# Fitting a minibinder to a DUF1493 protein

A phenylalanine sits on a loop between helices in our target, a DUF1493 family protein from Flavobacterium, offering its ring to a 70-residue minibinder.

The target: MPLSLGLRDEENERINNQLKKLISLVFVPDGWSDTTADEDLSQIGLSLGKLKGITPDELNNHLKDTGLDWANIELFADFMAELSQKQEFENLKPKAVSLYSFIQMGSKMFSFDITSKIARLKQ

The starting binder: SEQLKLLIDGFAEYMANATRDLEQLIREAREARGDREKLREIRRAIISLLNNVGPSTRDYLRKKRELEAQ

Predicted starting complex, target first:
Amino acid sequence: MPLSLGLRDEENERINNQLKKLISLVFVPDGWSDTTADEDLSQIGLSLGKLKGITPDELNNHLKDTGLDWANIELFADFMAELSQKQEFENLKPKAVSLYSFIQMGSKMFSFDITSKIARLKQ
Amino acid sequence: SEQLKLLIDGFAEYMANATRDLEQLIREAREARGDREKLREIRRAIISLLNNVGPSTRDYLRKKRELEAQ
Repeated sequence: MPLSLGLRDEENERINNQLKKLISLVFVPDGWSDTTADEDLSQIGLSLGKLKGITPDELNNHLKDTGLDWANIELFADFMAELSQKQEFENLKPKAVSLYSFIQMGSKMFSFDITSKIARLKQ
Repeated sequence: SEQLKLLIDGFAEYMANATRDLEQLIREAREARGDREKLREIRRAIISLLNNVGPSTRDYLRKKRELEAQ
């Protein structure tokens, strides 16, 4: 019985932990593999290949439709921003910028941290 | 000073968007006259928007003072 458009608090907490783990793997040179990343991404219906091909609007809608809260959507944007530093994932940069903007518009909250993250990516 | 300009311009855009959202909600409320459930939803959205603007303004002013002191 769908009582809301979002995931329950406990499901968002689990996804939060998974995203923090995924982000930490981007920083560990020997800990990253496409297979490991794809396994974690599959938990939210995504993959590295899908991320390369998806449009910004499709990604924004996908994450919202999956039911991630705004904190988790920001973590996902952080993951994409870090991944975009790798040459093969450079096309994720504008998608991360779009996702950050999507958070501010949708949450109706001002965040200088997000504003700063966008500015840093556009440098 | 680049951070200060970024902060001021970012908050100005936030306030413009919040104002536009409020104006849209007021229009929707006017058009939903007689629909109690829709009006209740719109009222909750307006309250949520206004509850976000206050803390956002307070945090903006605090950050602005911090950057000006640098």

All structures and binding effects here are computed predictions, not laboratory measurements.

That phenylalanine is F110. Below, residues numbered above 100 belong to the target and the rest to the binder. Each trial makes three substitutions in the baseline, the best design so far.

## Trial 1

The binder's L7 touches the target's F110 and F112, M15 has no steady partner, and N52 meets M109 and hydrogen-bonds to S107's backbone. Should we anticipate weaker binding from L7->Y, M15->R and N52->G?

Yes, much weaker binding is predicted. The variant cannot be placed reliably, so contacts offer no explanation.

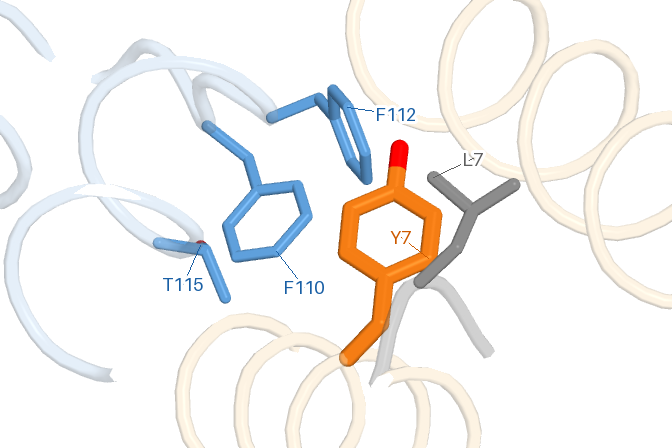
L7->Y beside target F110, F112 and T115, with the old side chain gray, the new one orange and target residues blue. These views use one predicted model apiece and draw its polar contacts as dashes; a bond that most other predictions lack is treated as absent in the text.

## Trial 2

On helix 1, Q3 grazes F112, F11 meets F110, and Y14 lies against K108, M109 and F110, hydrogen-bonding to K108's backbone. Do Q3->V, F11->I and Y14->L help or harm?

They harm predicted binding badly. No convincing complex emerges, perhaps because two rings that covered the loop are gone.

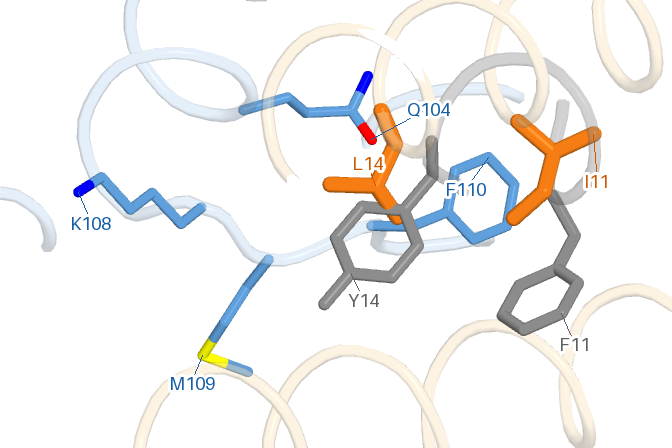
Y14->L and F11->I beside target Q104, K108, M109 and F110.

## Trial 3

L6 rests against F112, T115 and A119, while Y14 and Y60 share F110. What happens with L6->M, Y14->W and Y60->L?

Predicted binding gets far weaker. With no dependable structure, the cause stays open.

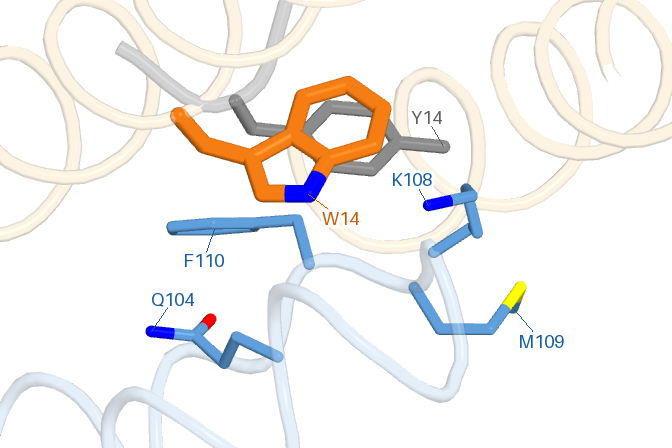
Y14->W beside target Q104, K108, M109 and F110.

## Trial 4

On helix 2, L49 brushes K108, Y60 touches F110 and K63 touches F112. Would the L49->E, Y60->D and K63->F variant bind less well?

Yes, far less well in the prediction, and its placement is uncertain. Burying aspartate's charge beside a phenylalanine may be costly.

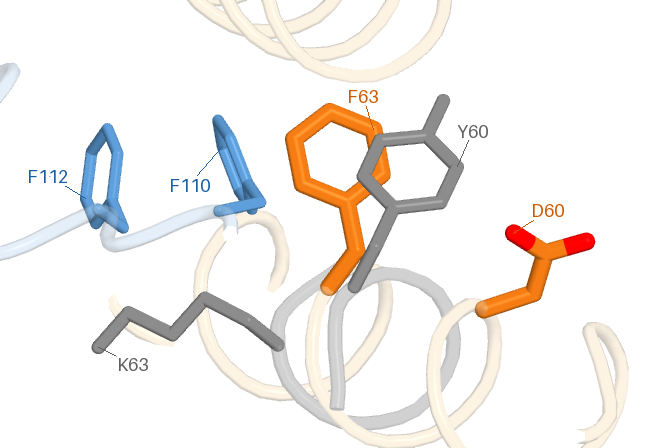
Y60->D and K63->F, overlaid on the baseline's pose, beside target F110 and F112.

## Trial 5

Q3 skims F112, F11 touches F110, and N52 holds S107's backbone. Do Q3->F, F11->W and N52->Q enhance binding?

No, they sharply reduce predicted binding. No clear docking arrangement appears; the larger side chains might crowd the interface.

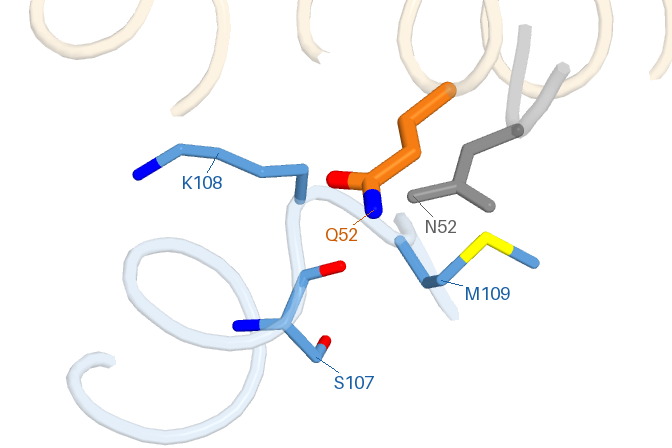
N52->Q beside target S107, K108 and M109.

## Trial 6

Y14 and N52 both hydrogen-bond to the target's backbone, while D59 has no steady partner. Are Y14->W, N52->G and D59->N worth making?

Probably, yes: a large gain is predicted, and this becomes the baseline. W14 hydrogen-bonds to Q104's backbone instead of K108's, adding Q104 and M105 to its loop contacts. G52 and N59 touch only lightly. N17 gains M105 and P55 gains M109, while D21 loses its salt bridge to K108.

The broad indole plausibly buries more surface. Since W14 also appeared in trial 3, its company evidently matters.

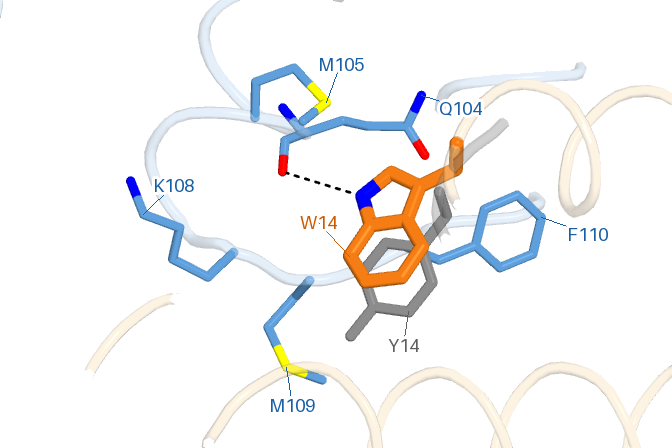
Y14->W beside target Q104, M105, K108, M109 and F110.

## Trial 7

L6 touches F112, T115 and A119, W14 reaches from Q104 to F110, and G52 skims the loop. Would we expect weaker binding from L6->I, W14->Y and G52->N?

Yes, a steep drop is expected. The original backbone hydrogen bonds return, but Y14 misses Q104 and M105, I6 misses F112, and P55 leaves M109. Those bonds apparently cannot repay the lost packing.

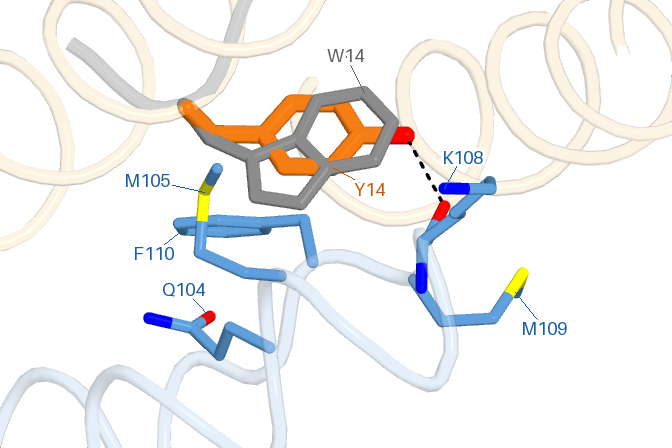
W14->Y beside target Q104, M105, K108, M109 and F110.

## Trial 8

W14 and Y60 both contact F110, and K63 leans on F112. Plainly, do W14->D, Y60->S and K63->I help or harm?

They do severe harm to modelled binding. The binder finds no reliable position, plausibly because small polar groups cannot replace two large rings.

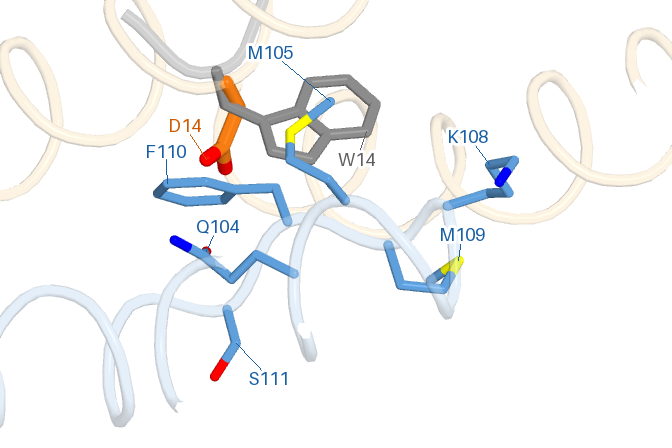
W14->D, overlaid on the baseline's pose, beside target Q104, M105 and K108 through S111.

## Trial 9

L7, S56 and Y60 all touch F110, and S56 hydrogen-bonds to its backbone. What if we go with L7->V, S56->D and Y60->I?

Computed binding weakens greatly, leaving no trustworthy complex. Aspartate may suit serine's close backbone contact poorly, and the other substitutions shrink the cover around F110.

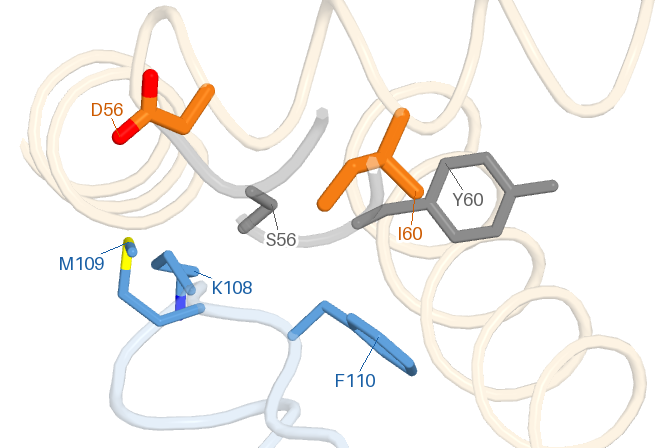
S56->D and Y60->I, overlaid on the baseline's pose, beside target K108, M109 and F110.

## Trial 10

G10 grazes F110 and T115, W14 holds Q104's backbone, and L49 rests on K108. Would G10->E, W14->Y and L49->I weaken binding?

Yes, by a wide predicted margin. E10 settles against F110 and T115, but Y14 loses Q104 and M105, and I49 only brushes K108. L6 also leaves A119, and N17 leaves M105. Thinner packing and a charge beside F110 could both contribute.

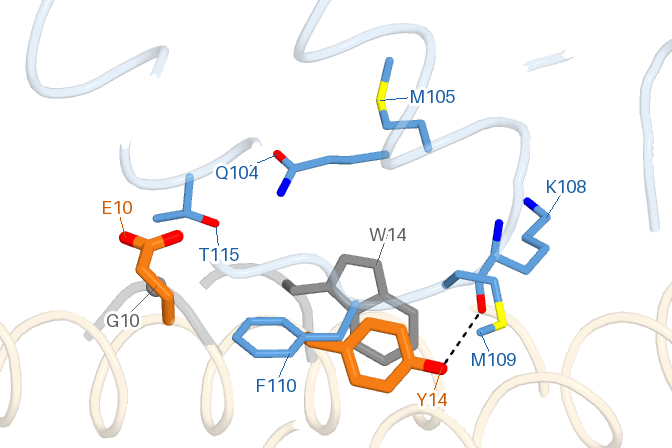
W14->Y and G10->E beside target residues including Q104, M105, F110 and T115.

## Trial 11

L7 touches F110 and F112, P55 touches M109, and Y60 touches F110. Do L7->Y, P55->I and Y60->F enhance binding?

Yes, predicted binding improves, and all three join the baseline. Y7 and F60 now rest on F112 and leave F110, L6 releases F112, and I55 keeps M109. Aromatic neighbours may suit F112, and removing proline may steady helix 2, though neither effect is isolated.

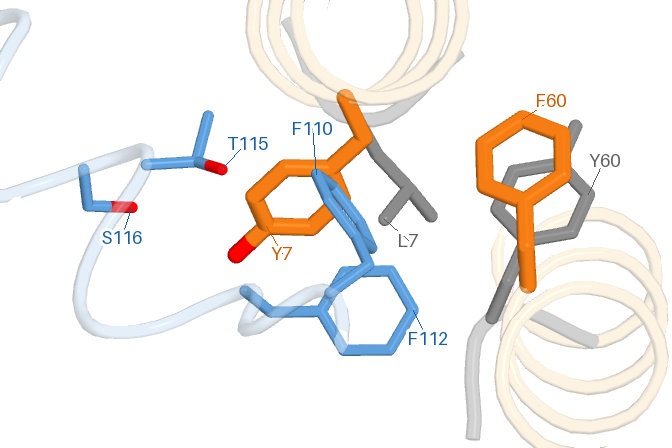
L7->Y and Y60->F beside target F110, F112, T115 and S116.

## Trial 12

G10 skims F110 and T115, A18 skims M105, and K38 has no lasting target contact. Are G10->A, A18->M and K38->R worth it?

Not for binding: little change is expected, so the baseline stays. A10 and Y7 meet F110, M18 meets M105 and K108, and D21's salt bridge returns. However, L6 loses T115, and S48 and L49 lose K108, possibly cancelling the gains.

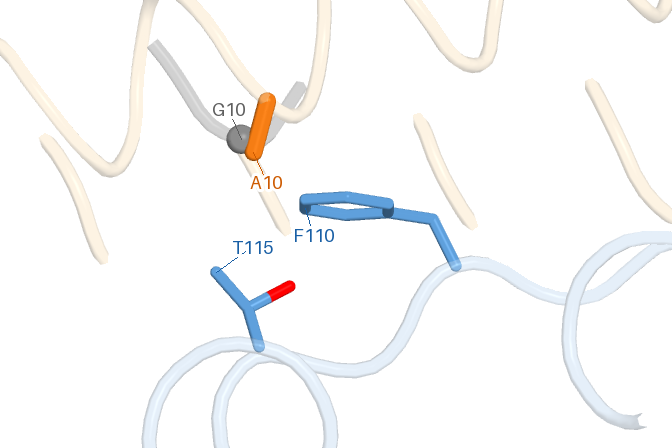
G10->A beside target F110 and T115.

## Trial 13

L6 sits against T115 and A119, L49 meets K108, and N59 brushes M109 and F112. Should we anticipate a loss from L6->F, L49->P and N59->H?

Yes, weaker binding is anticipated. F6 adds I118 and K122, and Y7 adds F110 and T115. But P49 scarcely reaches K108, H59 disengages, and S48 and F60 lose their partners. Proline may distort helix 2.

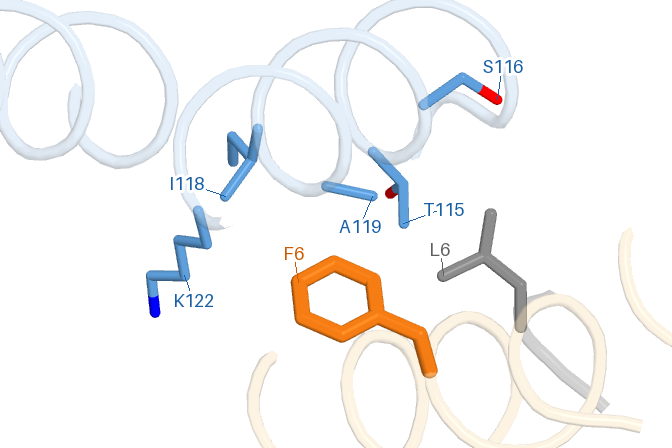
L6->F beside target T115, S116, I118, A119 and K122.

## Trial 14

Y7 touches F112, I55 touches M109, and S56 holds F110's backbone. Do Y7->F, I55->R and S56->T help or hurt?

They hurt predicted binding greatly, and the complex becomes uncertain. A charge beside M109, or threonine's extra methyl against the loop, could be responsible.

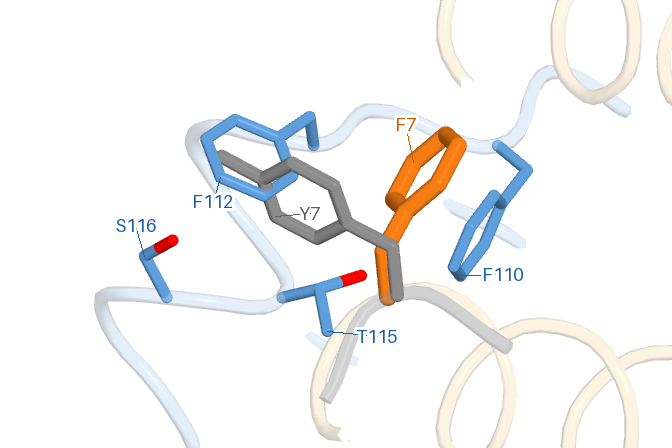
Y7->F beside target F110, F112, T115 and S116.

## Trial 15

Y7 meets F112, W14 bridges Q104 and the loop, and L49 meets K108. What follows from Y7->W, W14->Y and L49->N?

Modelled binding gets weaker. W7 hydrogen-bonds to S116 and F112's backbone, and F60 picks up F110, but Y14 loses Q104 and N49 leaves K108. The losses seem to outweigh the new bonds.

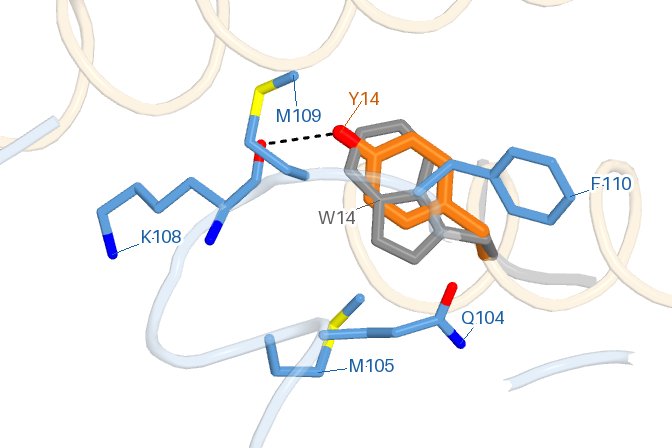
W14->Y beside target Q104, M105, K108, M109 and F110.

## Trial 16

Y7 contacts F112, W14 bonds to Q104, and E23 has no steady partner. Would the Y7->L, W14->Y and E23->R variant bind less well?

Yes, less well by prediction. L7 touches both phenylalanines and L6 regains F112, but F60 loses F112 and Y14 loses Q104. Reduced aromatic coverage is a plausible cause.

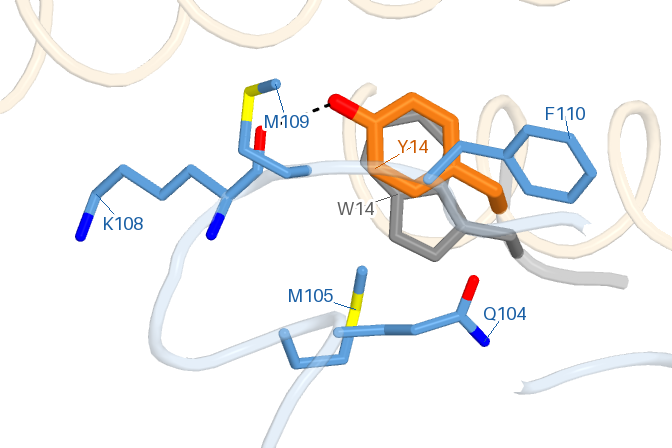
W14->Y beside target Q104, M105, K108, M109 and F110.

## Trial 17

L6 covers T115 and A119, Y7 covers F112, and G10 grazes F110 and T115. Do L6->K, Y7->I and G10->A strengthen binding?

No, they reduce computed binding. I7 keeps F112 and A10 closes on F110 and T115, but K6 makes no lasting contact. Losing leucine's nonpolar packing may explain the drop.

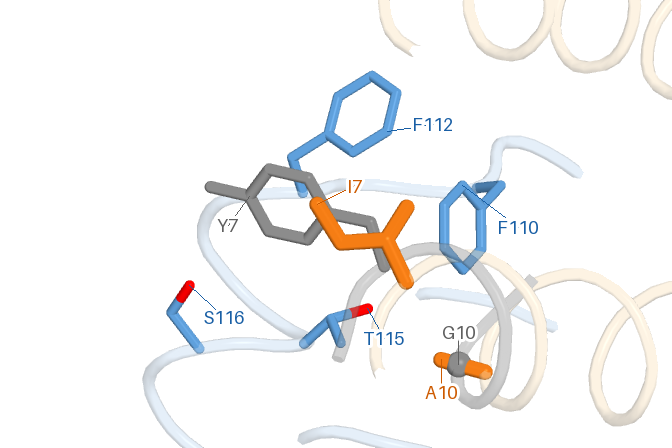
Y7->I and G10->A beside target F110, F112, T115 and S116.

## Trial 18

G10 lightly touches F110 and T115, N17 meets M105, and L49 meets K108. Are G10->S, N17->R and L49->F worthwhile?

Probably not; binding is predicted to fall. S10 contacts F110, R17 keeps M105 and hydrogen-bonds to S101, and F49 keeps K108 while S48 loses it. These contacts don't readily explain the decline.

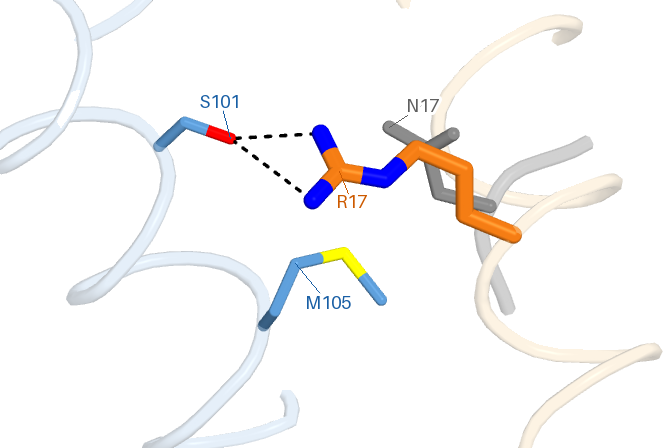
N17->R beside target S101 and M105.

## What this target wants

The best design comes from trial 11 and is predicted to bind far better than the start. It carries L7->Y, Y14->W, N52->G, P55->I, D59->N and Y60->F.

Its sequence: SEQLKLYIDGFAEWMANATRDLEQLIREAREARGDREKLREIRRAIISLLNGVGISTRNFLRKKRELEAQ

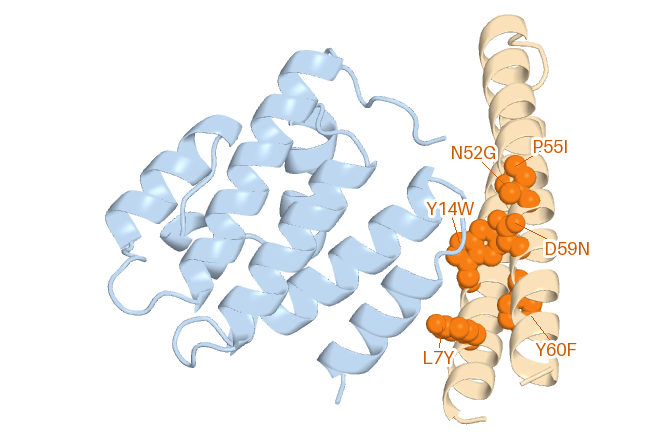
The final complex, with the target pale blue, the binder pale orange and side chains changed from the start as orange spheres.

The predictions favor a largely nonpolar face with well-placed hydrogen bonds to the target's backbone. On helix 1, that means leucine at 6 against T115 and A119, aromatic rings at 7 and 11 against F112 and F110, and tryptophan at 14 reaching from Q104 to the loop. Every return to Y14 lowers predicted binding, though always alongside other substitutions.

On helix 2, they favor small serine at 56 for F110's backbone, nonpolar I55 against M109, and F60 with the long chain of K63 against F112. Glycine at 52 accompanies the predicted gain with W14. N17 adds support at M105, as do S48 and L49 at K108.

The predictions disfavor combinations that strip rings from 11, 14 or 60, put charges at 6, 10, 55 or 56, or place proline at 49. Extra contacts bring no predicted gain by themselves, so judge each against what the rest of the interface gives up.